The target is a Rap1a immunity protein domain-containing protein from Alphaproteobacteria.

Target sequence: MLRCLLSAALLTLASGAASAQTVRLDQYQHPSEPKFKVFNQLYLKGVVDGVIAYSVGQDVKDRSFCIPPKTAMTVEQAEEIMLRYAEKKQLPGTIPIAVPLLGGLKDAFPCTRE

Starting minibinder sequence: QKSYSFAAVFGAGGLANYAMYLIENAAASDDDEDEDKKIDKMIELAERYVKNGDEDALQELVDLAAA

Predicted starting complex, target first:
Amino acid sequence: MLRCLLSAALLTLASGAASAQTVRLDQYQHPSEPKFKVFNQLYLKGVVDGVIAYSVGQDVKDRSFCIPPKTAMTVEQAEEIMLRYAEKKQLPGTIPIAVPLLGGLKDAFPCTRE
Amino acid sequence: QKSYSFAAVFGAGGLANYAMYLIENAAASDDDEDEDKKIDKMIELAERYVKNGDEDALQELVDLAAA
């Protein structure tokens, strides 16, 4: 009984209040500590992997973006896509990086009719 | 293509937040040597995962955060 409750509580604790810390655009571009750079990149990689995994589970007609097959998305490519979009739209530094990442993916990989 | 695990994917974001929290907490308290060693190890593992896609490094990060 206790272990079944721990499984549900573990999922809640793992997320930690889902937005306990969100990496902002200004924090990503100008980390207050040099050690934050790799963890900001880890955060970005987690967001990229999450949105791609979610997209793969959707029917093609429902996808917001369509990354070509055999495209390996490096963190550096995701960074470029995100930052290019943020500059293009002149997004404020306080915006969570998931926003310009998603916008950038939609711009970089539009779905064609196939 | 293999399906991604939502738990592993969301875990990477959670691990990044936890590591940044530890770094801020260590700076504030200067508590002990073991915390600094843990942060250094998390940096090494994060670099292997981010740069090389080393999924064993991600698992080691999970194990380290759970300890």

All structures and binding outcomes described here are computed predictions, not measurements.

## Mutant 1

The first mutant carries A12P and N17L, both in binder helix 1. It is predicted to bind about as strongly as the starting design, which remains the reference for comparison. Proline restricts the backbone and leucine replaces a polar amide, but neither design can be placed reliably on the target, so there are no contacts to compare.

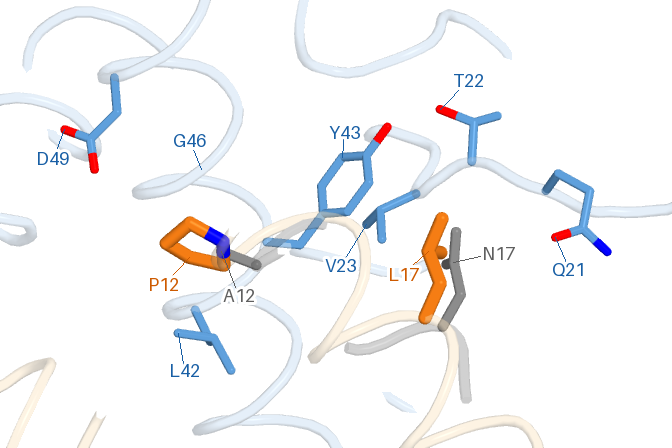
Binder edits A12P and N17L near target Q21, T22, L42, Y43 and G46, with old side chains in gray, new ones in orange and target residues in blue. Dashes in these pictures mark polar contacts in a single prediction; only those that persist from model to model count as bonds in the text.

## Mutant 2

With G13P and A27E in helix 1, the modelled complex seems far more tightly bound, and this mutant becomes the reference. The binder now adopts a defined position, with P13 resting against target Y43 and G46. A rigid proline ring plausibly suits the shallow surface where a glycine lies beside an aromatic side chain. Binder E27 sits near the like-charged target E33, which offers no obvious benefit, although this comparison cannot separate the two edits.

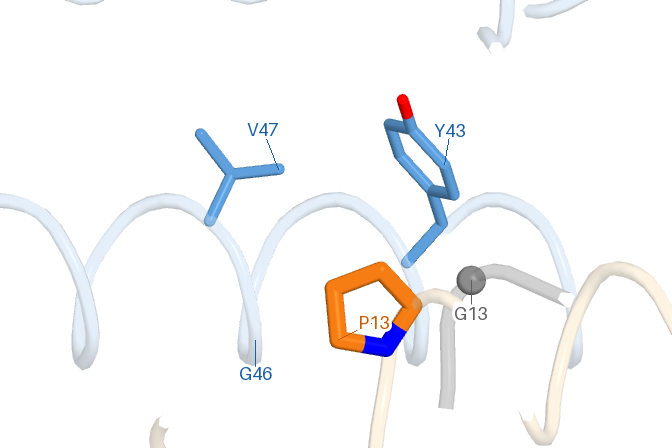
Binder edit G13P with target Y43, G46 and V47.

## Mutant 3

Grafting D36K onto helix 2 of the reference improves its predicted grip on the target, and the edit is carried forward. Neither side chain makes a lasting target contact, so the charge reversal presumably acts indirectly. Elsewhere, binder E27 gains a salt bridge to target K35, and binder F10 and P13 reach target A53 and V47, respectively. Binder M42 loses its packing against target F39.

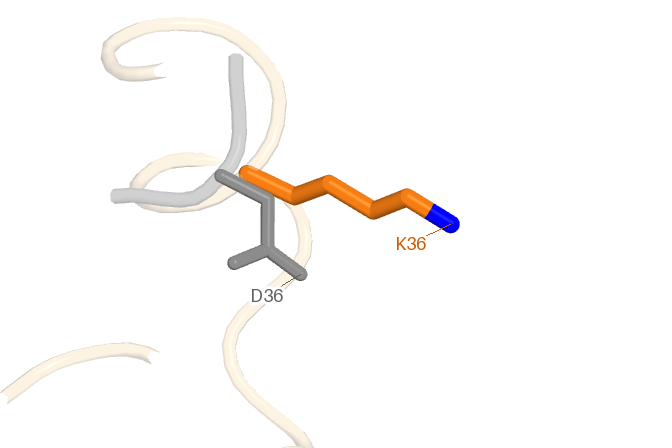
Binder edit D36K, with no target residue near enough to be shown.

## Mutant 4

In silico, the affinity of the N17L and D32T mutant improves over the reference, which it replaces. In helix 1, N17 lies against target Q21 and Y43 and hydrogen bonds to the Q21 backbone. L17 gives up that bond but keeps both neighbours and adds target T22, suggesting that nonpolar packing can repay the loss. Loop position 32 stays off the interface, though it may share the credit. The gain comes despite binder F10 and A12 easing away from target A53 and L42, respectively.

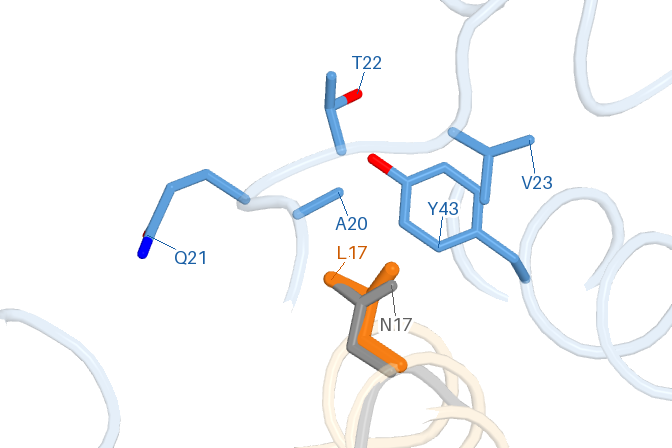
Binder edit N17L with target Q21, T22, V23 and Y43.

## Mutant 5

Our model suggests that V9I and E27S together hinder recognition of the target, so the reference stands. Loop position 9 has no persistent target contact in either form. In helix 1, the short, neutral S27 only grazes target E33 and cannot keep the salt bridge to target K35. Binder L15 also loses its contact with target L42. The bridge may be worth more than relief from the nearby negative charge, although V9I could contribute to the decline.

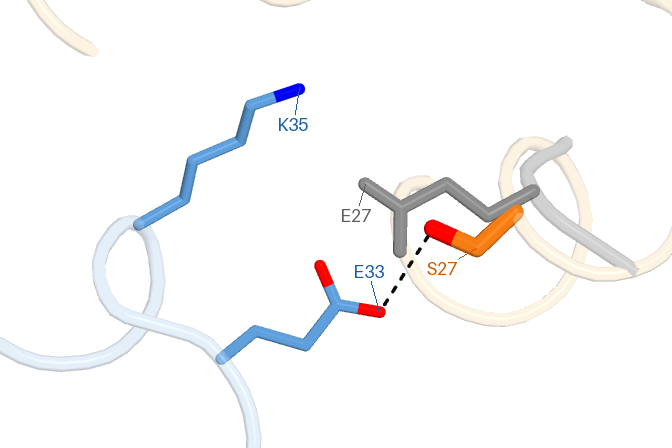
Binder edit E27S with target E33 and K35.

## Mutant 6

This mutant combines Y21V and E24P in helix 1. It is predicted to bind far more weakly than the reference and is set aside. In the reference, Y21 only brushes target A18 and S19, while E24 leans on target F36. The mutant has no reliable placement. Proline lacks the backbone hydrogen needed within a helix, so P24 may distort helix 1 in a way that P13, near its start, does not.

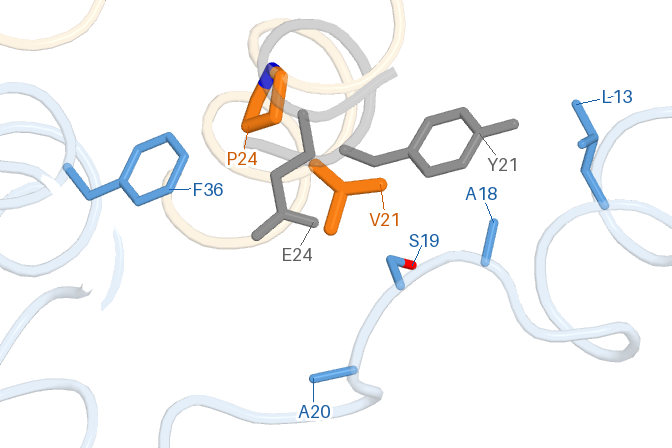
Binder edits Y21V and E24P with target A18, S19 and F36.

## Mutant 7

With A12P and N25Q in helix 1 and D30G and D31M in the following loop, the predicted complex seems more tightly bound. All four edits pass into the reference. A12 scarcely reaches target L42 and G46, whereas the P12 ring sits against both. Binder positions 25, 30 and 31 make no sustained target contact before or after. The closer fit is the visible change, but removing two negative charges from an acidic loop could also matter.

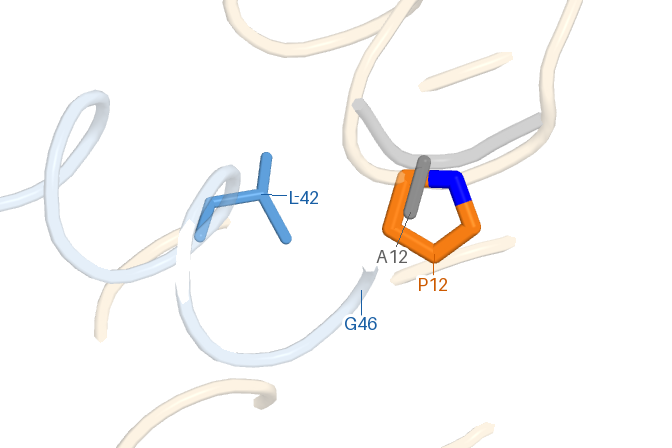
Binder edit A12P with target L42 and G46.

## Mutant 8

Grafting M20E, A46K, E47W and Y49R onto the reference greatly loosens its predicted grip, and none is kept. In the reference, M20 in helix 1 lies against target F36 and F39. In helix 2, A46 meets target V38 and F39, E47 meets target V38, and Y49 meets target L42 and K45. The mutant finds no dependable binding mode. A likely reason is the cost of burying three new charges against a largely nonpolar surface, with the bulky tryptophan a possible further burden.

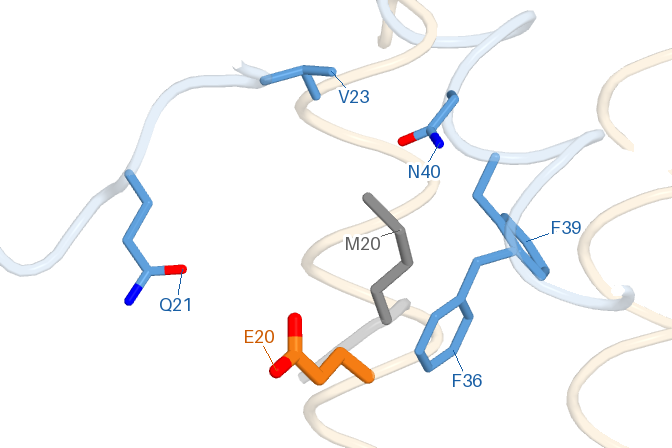
Binder edit M20E with target F36, F39 and N40.

## Mutant 9

For the A16R and L61F mutant, computed affinity declines sharply relative to the reference, which is retained. The small A16 in helix 1 nestles among target F39, L42 and Y43, while L61 in helix 3 only skims target L42. After the edits, the binder's position is uncertain. Arginine is probably too long and too polar for the space that alanine fills, though phenylalanine might also disturb the binder's own packing.

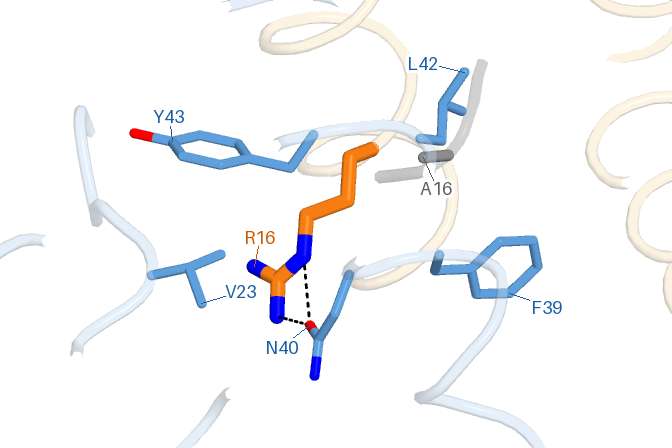
Binder edit A16R with target F39, L42 and Y43.

## Mutant 10

Our model suggests that P12V, P13G, M20L and E27A, all in helix 1, strongly hinder recognition of the target. The reference is unchanged. V12 preserves the contacts with target L42 and G46, but G13 loses target V47 and retains only a faint touch on Y43 and G46. L20 holds target F39 but no longer reaches F36, and A27 forfeits the bridge to target K35.

Binder L15, A16 and E24 also lose contacts, while binder M42 and I43 pick up target F39 and F36, respectively. This pattern suggests that helix 1 is less well seated and that helix 2 does not compensate.

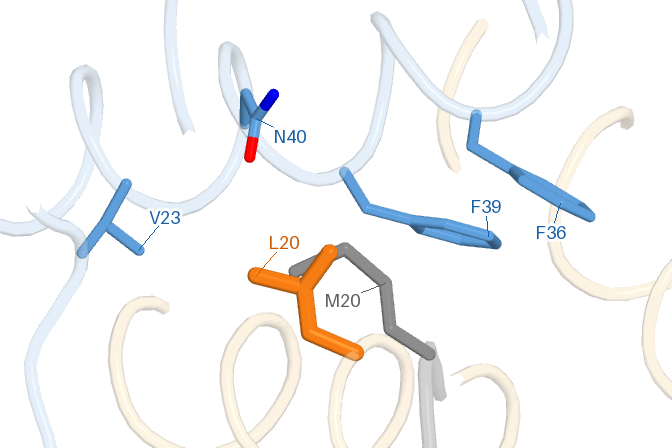
Binder edit M20L with target V23, F36, F39 and N40.

## Mutant 11

The edits here are P12L, L15I and L17H in helix 1 and A46M in helix 2. This binder is expected to bind far more weakly than the reference and is dropped. In the reference, P12 and L15 share target L42, L17 covers target Q21, T22 and Y43, and A46 fits against target V38 and F39. The mutant cannot be docked with confidence. Crowding by methionine, the polarity of histidine and the altered shapes beside target L42 are all possible causes.

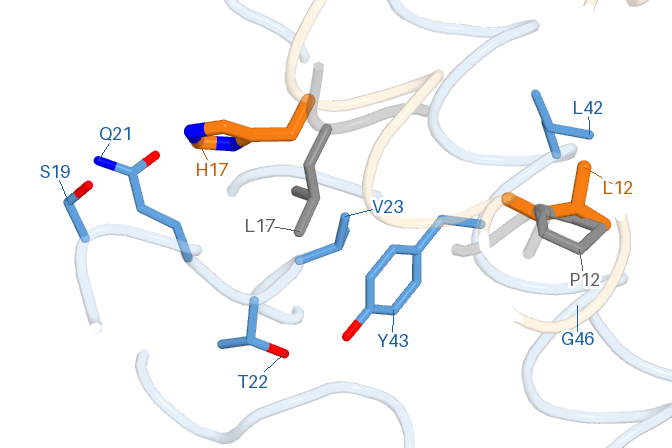
Binder edits P12L and L17H with target Q21, T22, L42, Y43 and G46.

## Mutant 12

With P12A alone, the modelled complex seems about as tightly bound, and the reference keeps P12. Alanine reduces the packing between the start of helix 1 and target L42 and G46 to a glancing touch, at no clear cost. The gain in mutant 7 therefore appears to owe more to N25Q, D30G and D31M as a group, in a way the contacts do not explain.

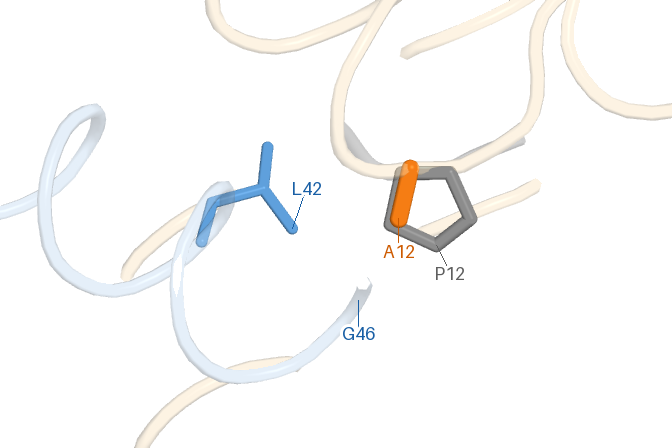
Binder edit P12A with target L42 and G46.

## Mutant 13

Grafting Y4I, I23Q, I43W and V50S onto the reference loosens its predicted grip by a wide margin, so the edits are discarded. Loop residue Y4 has no regular target partner. I23 in helix 1, however, contacts target F36 and F39, while in helix 2, I43 contacts target K35 and F39 and V50 contacts target Q41, L42 and V75. No trustworthy arrangement emerges for the mutant. Glutamine and serine probably weaken two hydrophobic contact sites, and tryptophan adds bulk at a third.

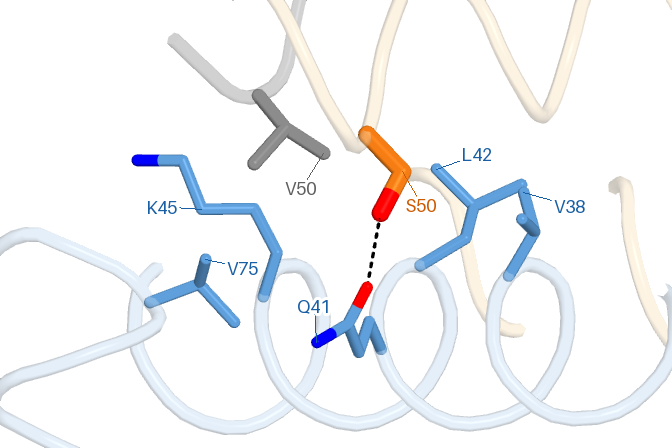
Binder edit V50S with target Q41, L42 and V75.

## Mutant 14

In silico, the E47Y mutant's affinity falls far below that of the reference, which keeps E47. This helix 2 glutamate rests against target V38, and with tyrosine in its place the binder has no well-defined position. That modest contact does not explain so large a loss. An aromatic ring may fit poorly here, which would also be consistent with E47W in mutant 8.

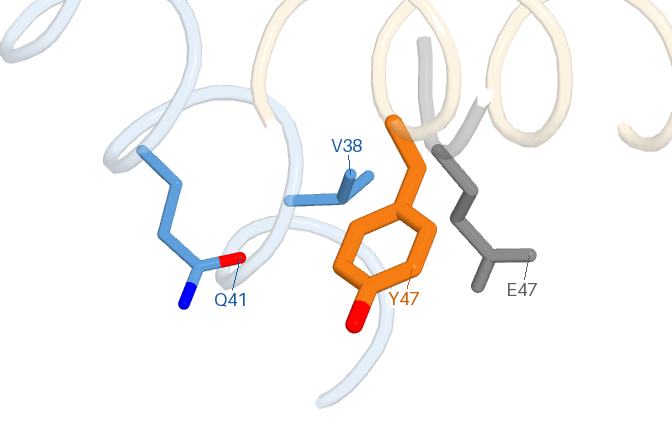
Binder edit E47Y with target V38 and Q41.

## Mutant 15

Our model suggests that E27R in helix 1 hinders recognition of the target, and the edit is not adopted. Arginine turns the like-charge approach to target E33 into a salt bridge, but gives up the bridge to target K35, and binder L15 loses its packing on target L42. Together with the serine and alanine mutants, this suggests that pairing with target K35 is the more useful role for position 27.

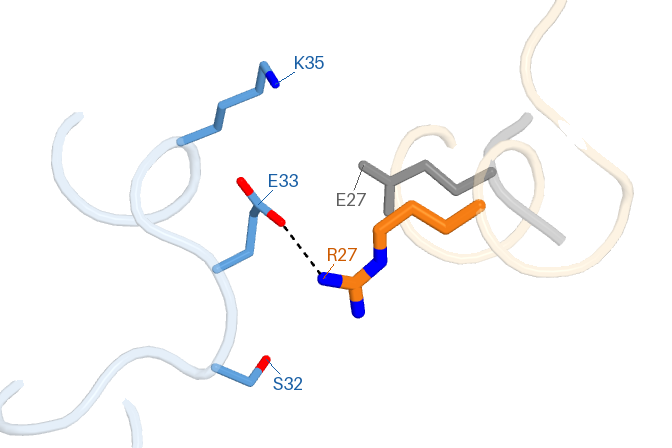
Binder edit E27R with target S32, E33 and K35.

## Mutant 16

This mutant pairs E24R in helix 1 with M42L in helix 2. It is predicted to bind about as strongly as the reference, which stays in place. R24 lies against target F36 as E24 does, and binder L42, like the methionine it replaces, makes only marginal contact with target F39. Position 24 probably uses the hydrocarbon stem of its side chain, which would explain why either charge serves.

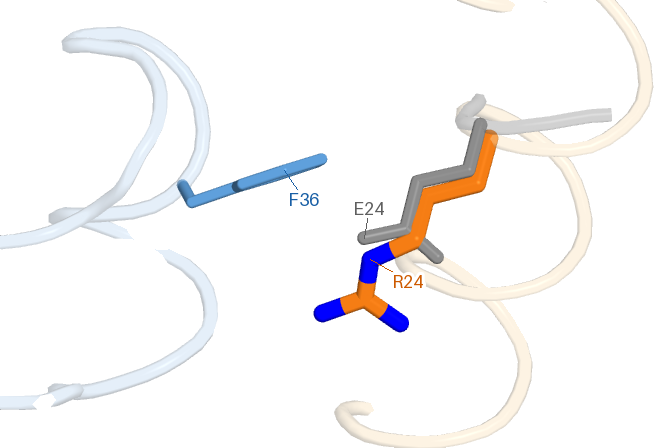
Binder edit E24R with target F36.

## Mutant 17

With I43W in helix 2, the computed complex seems more loosely bound, and the reference keeps I43. Tryptophan retains the contacts with target K35 and F39 and adds V38. Binder I39 now touches target K35, and binder D40 and K51 form salt bridges with target K35 and E76, respectively.

In helix 1, however, P13 loses target V47, L15 loses target L42, and E27 loses its bridge to target K35. The large ring seems to shift the binder toward helix 2 contacts at the expense of more valuable ones.

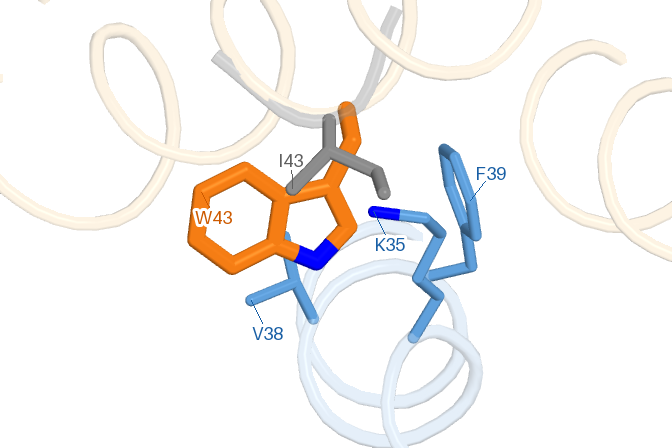
Binder edit I43W with target K35, V38 and F39.

## Final design and target preferences

The best design overall is mutant 7, which carries A12P, G13P, N17L, N25Q, A27E, D30G, D31M, D32T and D36K relative to the start. It is predicted to bind far better than the starting design, through a confidently modelled interface.

Final sequence: QKSYSFAAVFGPPGLALYAMYLIEQAEASGMTEDEKKKIDKMIELAERYVKNGDEDALQELVDLAAA

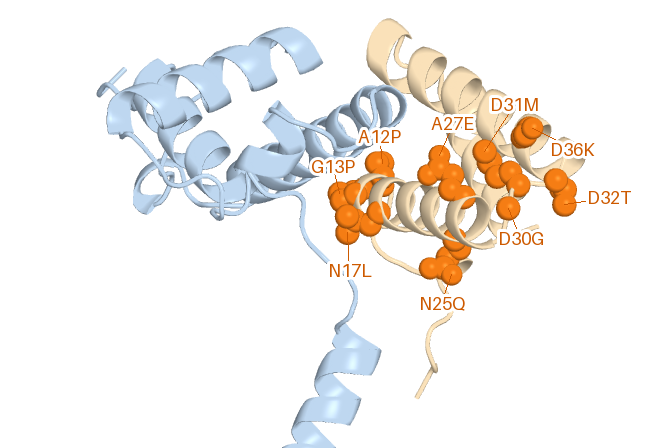
The whole final complex, with the target in pale blue, the binder in pale orange and side chains that differ from the start as orange spheres.

The predictions favor a closely fitted, mostly nonpolar face on binder helices 1 and 2, covering target F36, V38, F39, L42 and Y43. On helix 1, this means proline at position 13 beside target G46, a small residue at 16, hydrophobic side chains at 15, 17, 20 and 23, and glutamate at 27 to pair with target K35. On helix 2, it means moderately sized aliphatic residues at 43 and 50, a small residue at 46, and retention of E47 and Y49. Many of these preferences are inferred from combined edits, and those at positions 27, 43 and 47 have the most direct support.

Binder position 12 accepts alanine or proline, and position 24 accepts either charge. Away from the interface, the predictions favor lysine at binder position 36 and, less certainly, a less acidic loop before helix 2. They disfavor new charged or polar groups in the hydrophobic patch, long side chains at 16 and 46, aromatic bulk at 43 and 47, and proline deep within helix 1. Added contacts are not expected to help when they cost helix 1 its hold on the target.